Interviewer: How does a binder grip both a greasy helix and the exposed, polar backbone of a loop? This site on sex-regulated protein janus-A, from Ditrysia, presents both, along with several charged side chains.

The target is: MLKTILKLTNNNCVVFTNRIKLIHASLNSHQSIKKMSSKALDAVPKVDIDPSGVFKYILIKVHDEEKNNEETSTVIVRGYKRCNYHSDIYDEVQEKLQPLDCEPLGGGRISHEPDNKKIHIYGYSQGYGKADHEVTAKIVKDAYPSYTITVSDEGY

The starting minibinder, 85 residues long, is: MREFLKKLSDEQIRSVLFQLAELLSGSSDVSEEEKEERKEEYEELAKVANEREGFLYKVRKAMKKAGFPESLLETIREVMRRGDQ

The two are predicted to dock like this:
Amino acid sequence: MLKTILKLTNNNCVVFTNRIKLIHASLNSHQSIKKMSSKALDAVPKVDIDPSGVFKYILIKVHDEEKNNEETSTVIVRGYKRCNYHSDIYDEVQEKLQPLDCEPLGGGRISHEPDNKKIHIYGYSQGYGKADHEVTAKIVKDAYPSYTITVSDEGY
Amino acid sequence: MREFLKKLSDEQIRSVLFQLAELLSGSSDVSEEEKEERKEEYEELAKVANEREGFLYKVRKAMKKAGFPESLLETIREVMRRGDQ
Repeated sequence: MLKTILKLTNNNCVVFTNRIKLIHASLNSHQSIKKMSSKALDAVPKVDIDPSGVFKYILIKVHDEEKNNEETSTVIVRGYKRCNYHSDIYDEVQEKLQPLDCEPLGGGRISHEPDNKKIHIYGYSQGYGKADHEVTAKIVKDAYPSYTITVSDEGY
Repeated sequence: MREFLKKLSDEQIRSVLFQLAELLSGSSDVSEEEKEERKEEYEELAKVANEREGFLYKVRKAMKKAGFPESLLETIREVMRRGDQ
């Protein structure tokens, strides 16, 4: 194992196959397909989270780059108790929003207490990093204006 | 081993992961034992790489665009799931 990994780290041949070239180009750029017609960002709900309980959430940036030479984007919140993993949430959202391109901005957890009109936003996702929970709180406050919304940079 | 792997740059880890994935996706005369060793290396490096926040999702996305086999993409996804809290 170590010998193979050491050998591969020292490999100066950057072109094994066209596939490796394509990977390197893909890592250096983030682009939507130019011909793809944009879906209206206005139709994408800003918040879609379970009505109660404790569940994982992802903060997601959704891109629409085909408007009058100006890229537009929106930031959305998604969290579902039925999704045991942050990647399940993200993969479901990216599939649903095609052809719009998504970018995860981090994850965490939400505790939704509708009886007390409280939402607590905390934790992180190892795979996607910690979301800026203050951004999430502002978005959630617009959807739940009568709620008390709190954040913590601790927990998981 | 893990201490060495943790010192690698993001670029080095991505490069080694892609080279292992390419070796595993190619048709070759290598023995089943060699394939198993490369698969173990791929999985272990992915686990170490997952300690870098937001890293493996980018790797998986790039591999999908490059047309790598679903089995290799699923290995990355499963490593991400097992590291998830």

Designer: It needs nonpolar surface for one and hydrogen-bond partners for the other. All structures and binding outcomes here are computed estimates, and none has been measured. Each step makes replacements in the template, the best binder so far.

Interviewer: First comes E41I+A62G. Binder E41 touches target M1 and hydrogen-bonds to T4, while A62 grazes target I23 and L27. Would I regret ordering it?

Designer: Not really; predicted binding is about unchanged, so the template stays. I41 loses the hydrogen bond but adds contact with target I5, perhaps an even trade. G62 has no steady contact.

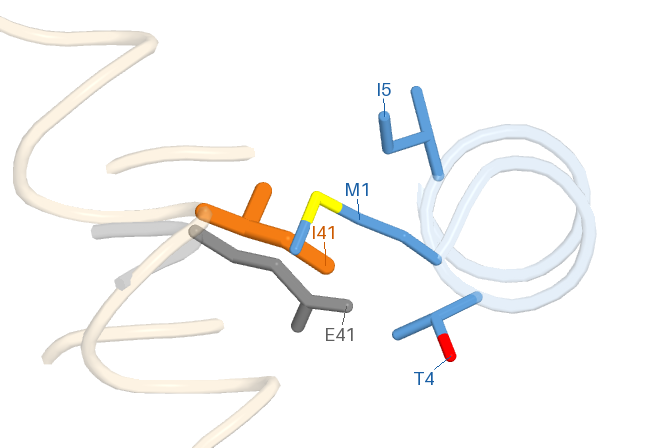
E41I beside target M1, T4 and I5, with the old side chain gray, the new one orange and target residues blue. The close-ups each come from a single predicted structure, whose polar contacts are dashed; only those that persist from model to model count as bonds in the text.

Interviewer: In N50T+Y57V, binder N50 bonds through its backbone to target Q126, and Y57 rests on target P104 and Y128. Is the variant stronger?

Designer: No, it is modelled as equivalent and set aside. T50 keeps the backbone bond, while V57 keeps both partners and adds target Y90, which may explain the tolerance.

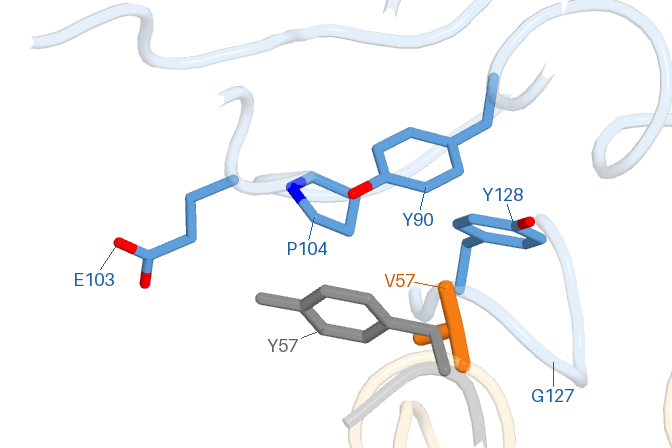
Y57V near target Y90, P104 and Y128.

Interviewer: Next is V16I+K65E. Binder V16 sits against target I5, L8 and T9, and K65 brushes target S26. Is binding worse?

Designer: No, it is predicted to be better, and this becomes the template. I16 contacts target L8 and T9, while E65 only skims the target. The larger branched side chain may fit the helix better, but neither replacement is tested alone.

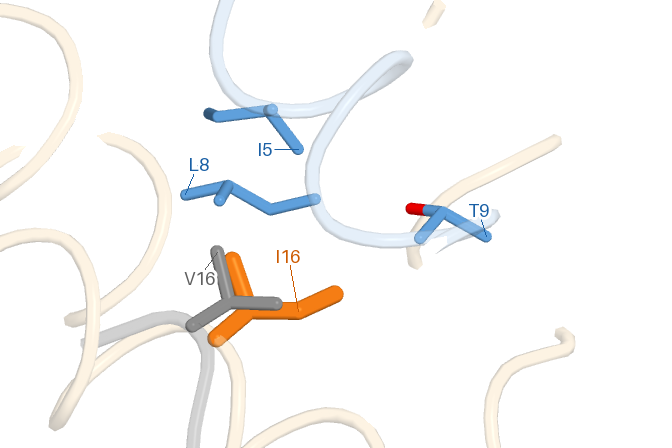
V16I beside target I5, L8 and T9.

Interviewer: Would I regret F18E+E51K? Binder F18 lies on target I20, and the E51 backbone bonds to target Q126.

Designer: Probably; predicted binding is far worse, and no reliable complex emerges. Putting a charge against isoleucine could be costly, though the charge reversal at binder position 51 may also matter.

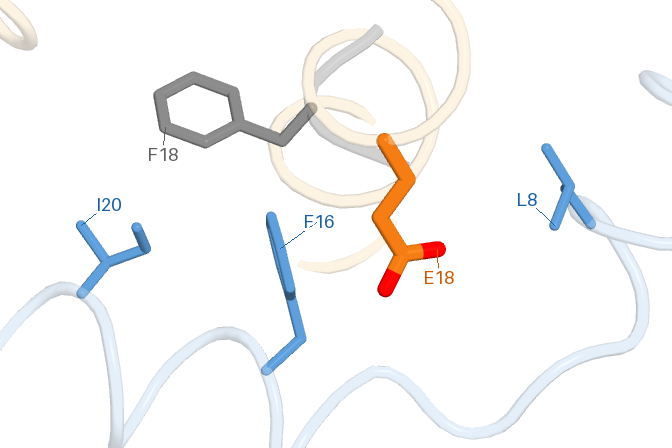
F18E laid onto the earlier design's pose, near target L8, F16 and I20.

Interviewer: I16A+R38F changes binder I16, on target L8 and T9, and R38, hydrogen-bonded to target T4. Is it stronger?

Designer: No, equivalent in the prediction, so the template stands. A16 hardly reaches its partners, and F38 touches target T4 without the bond. Bulk at position 16 seems dispensable, unless the phenylalanine compensates.

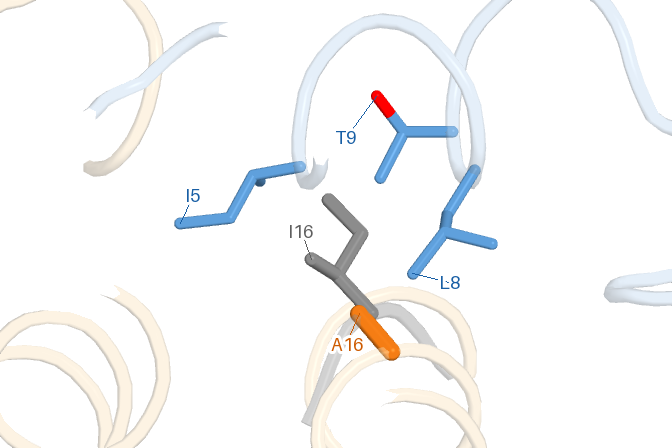
I16A beside target I5, L8 and T9.

Interviewer: Is binding worse after Q19E+E53P? Binder Q19 touches target L8, while loop residue E53 contacts target Y124 and G129 and bonds to the K130 backbone.

Designer: Yes, it is expected to bind worse. E19 still touches target L8, but P53 loses the bond and only grazes the target loop. Either that loss or a charge beside leucine could be responsible.

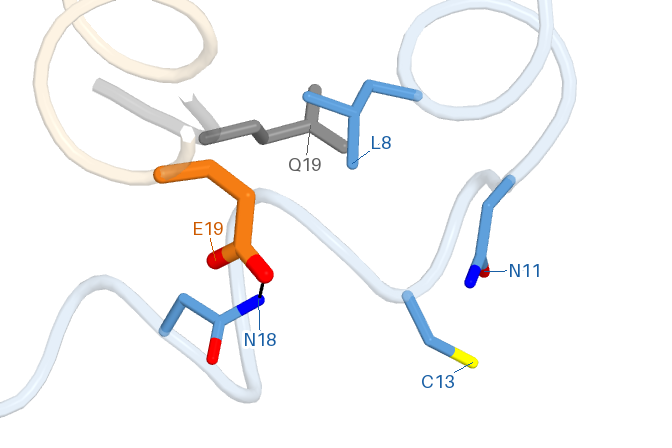
Q19E near target L8, N11, C13 and N18.

Interviewer: Now R38W+R60Y. Binder R38 bonds to target T4, and R60 only just reaches target D91. Is that an order I'd regret?

Designer: No, predicted binding improves, and both replacements carry forward. W38 keeps a hydrogen bond to target T4, Y60 has no lasting contact, and binder E41 and L45 gain contacts with target I5. Tryptophan offers a broad face and a donor, which may settle this region, though the credit belongs to the pair.

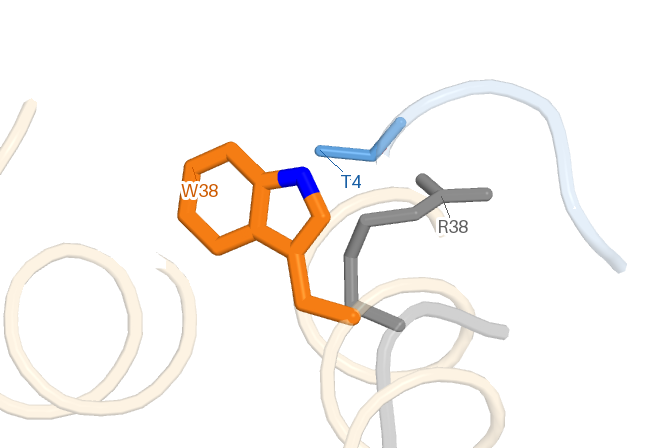
R38W beside target T4.

Interviewer: With L56T+A66M, both in the binder's fourth helix, the old residues merely brush target G127 and I23, respectively. Is this one stronger?

Designer: No, it is computed to be far weaker, with no dependable placement. Such faint contacts don't explain that; the binder's own fold may suffer.

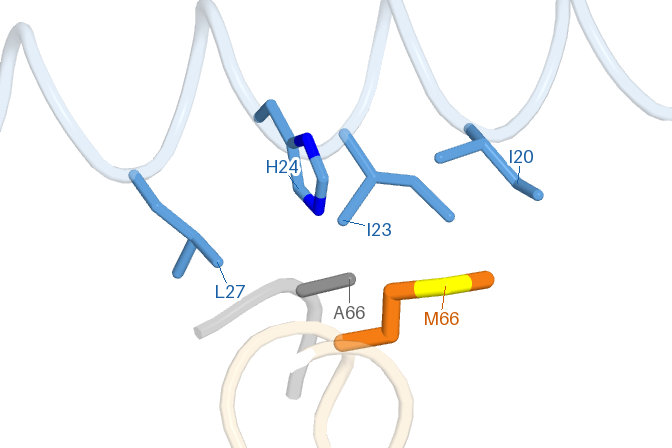
A66M near target I20, I23, H24 and L27.

Interviewer: E53R+F55Y alters binder E53, against target Y124, G129 and K130, and F55, which skims target G127. Does it bind worse?

Designer: No, about the same in the model, and it isn't kept. R53 still lies on target Y124 and G129 without the K130 bond, and Y55 remains peripheral. Negative charge at position 53 appears unnecessary.

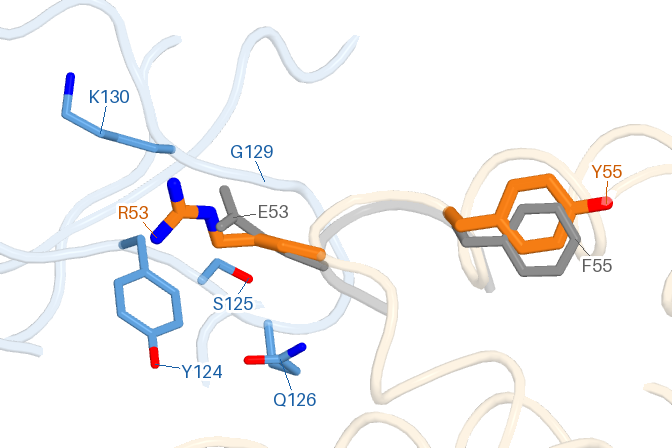
E53R+F55Y near target Y124, Q126, G129 and K130.

Interviewer: Would I be sorry to order W38H+G54Y? Binder W38 bonds to target T4, and G54 pairs backbone to backbone with target Q126.

Designer: Probably; expected binding falls sharply, leaving the arrangement uncertain. Glycine permits close approaches and turns that tyrosine may not, although shrinking W38 could contribute.

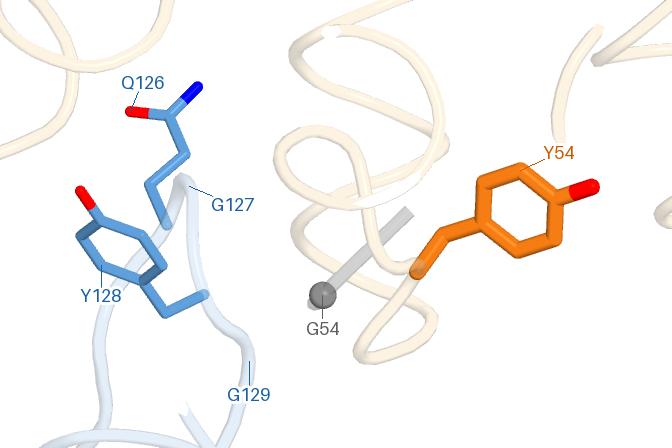
G54Y beside target Q126, G127, Y128 and G129.

Interviewer: Then E41R+R77P. Binder E41 hydrogen-bonds to the target's T4 side chain and its T4 and I5 backbone, while R77 forms a salt bridge with target D91. Is it stronger?

Designer: No, far weaker by prediction, without a credible complex. Arginine cannot stand in for a hydrogen-bond acceptor at the start of the target helix, and proline may disrupt the binder's fifth helix. Either could suffice.

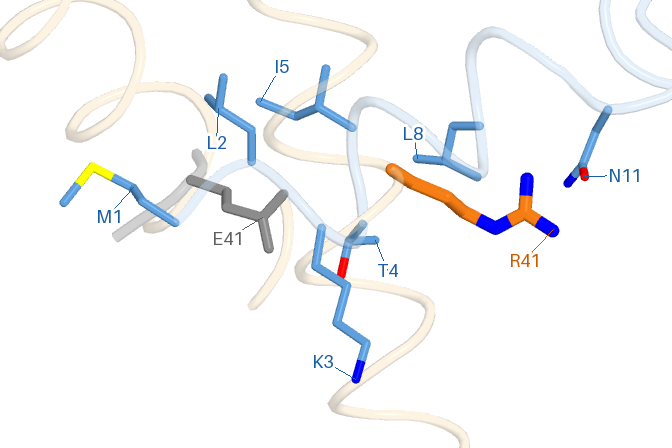
E41R laid onto the earlier design's pose, near target M1, L2, T4 and I5.

Interviewer: E41Q+N50H changes that same glutamate, along with binder N50, whose backbone bonds to target Q126. Is binding worse?

Designer: Yes, predicted binding is much worse, with no trustworthy pose. A helix start favors negative charge, which glutamine lacks. Yet isoleucine is tolerated at position 41 in the starting design, so either the glutamate matters more in this template or H50 does harm.

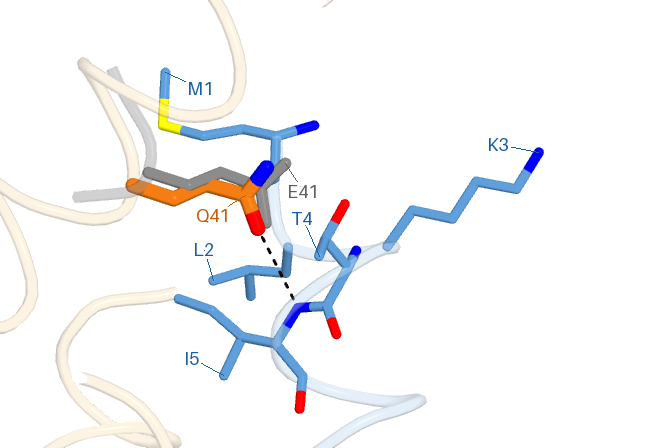
E41Q near target M1, L2, K3, T4 and I5.

Interviewer: Would I regret L5A+R77H? Binder L5 leans on target L2 and I5, and R77 pairs with target D91.

Designer: Not really; computed binding is about level, and the template stays. A5 loses its contacts, but binder F4 reaches target I5, and H77 hydrogen-bonds to target D91. These substitutes may cover the losses.

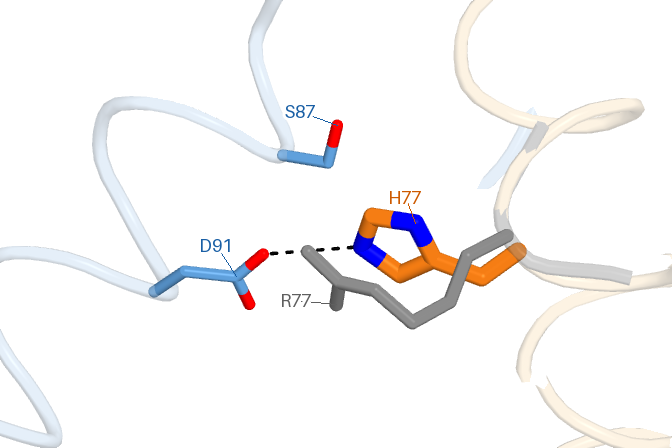
R77H beside target S87 and D91.

Interviewer: In Q19L+M80L, binder Q19 touches target L8, and M80 covers target G127 and Y128. Is the variant stronger?

Designer: No, it is modelled as far weaker. L19 adds target C13 and F16, but L80 loses target Y128, and binder Y57 loses its backbone bond to target G127. Loosening the hold on that loop may outweigh the new nonpolar contact.

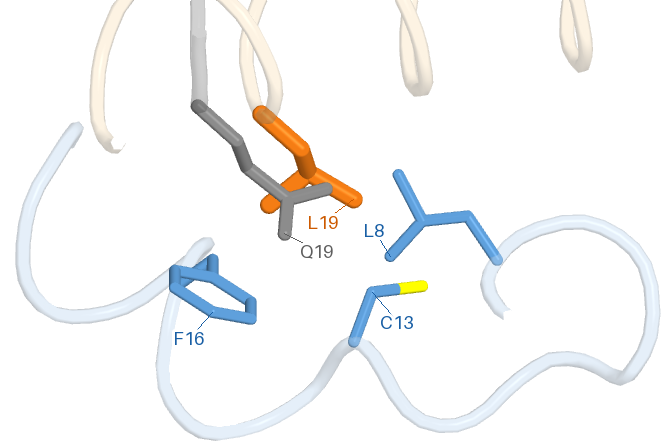
Q19L beside target L8, C13 and F16.

Interviewer: Is binding worse after A46L+E53M? Binder A46 has no steady target partner, and E53 contacts target Y124 and G129 and bonds to the K130 backbone.

Designer: No, it is predicted to bind better and becomes the template. M53 lies along target Y124, G129 and K130, where a flexible, uncharged chain may fit well. L46 still lacks a steady partner but might support the binder's third helix; their effects aren't separated.

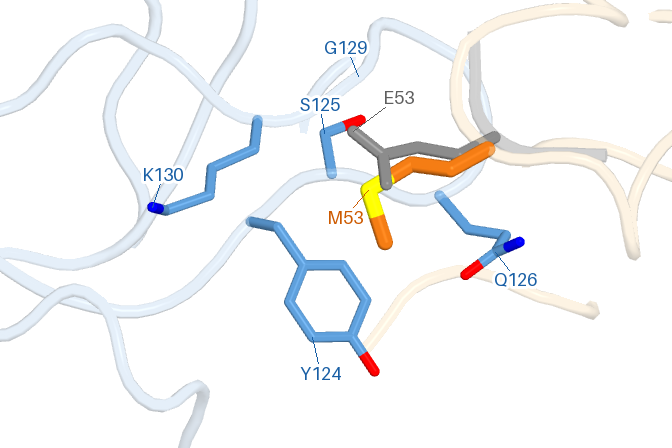
E53M near target Y124, G129 and K130.

Interviewer: Which design comes out best overall?

Designer: That one, carrying V16I+R38W+A46L+E53M+R60Y+K65E. Its predicted binding is far better than the starting design's, and its interface is modelled with confidence.

Its sequence is: MREFLKKLSDEQIRSILFQLAELLSGSSDVSEEEKEEWKEEYEELLKVANERMGFLYKVYKAMKEAGFPESLLETIREVMRRGDQ

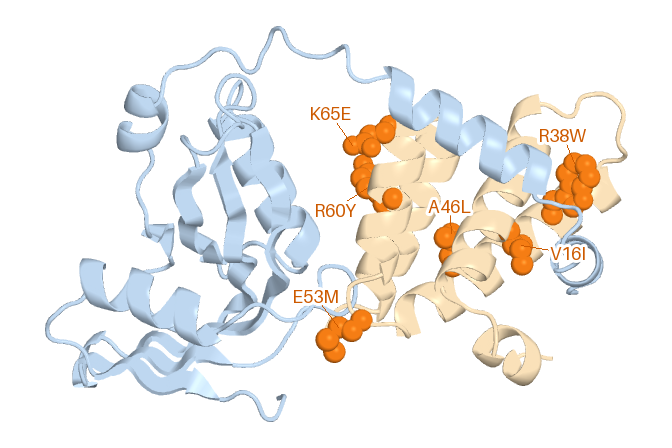
The final complex, with the target pale blue, the binder pale orange and side chains that differ from the start as orange spheres.

Interviewer: So what does this target want from a binder?

Designer: Along the target's first helix, the predictions favor nonpolar binder residues at 4, 5, 16, 20 and 45, though 5 and 16 tolerate alanine in the pairs tried. W38 supplies a ring and a donor beside target T4, and E41 supplies acceptors for the helix's exposed backbone.

At the target loop from Y124 to K130, they favor backbone hydrogen bonds from binder positions 50, 51, 54 and 57, with glycine at 54 and methionines at 53 and 80. Binder E22, R77 and D84 complement the charges of target R19, D91 and K56, respectively.

Because replacements come in pairs, the warnings are tentative: avoid charge at binder position 18, bulk at 54, proline at 53 or 77, and arginine or glutamine at 41. Both variants that replace binder Q19 fare worse, and even positions with little target contact, such as 56 and 66, may not be free to change.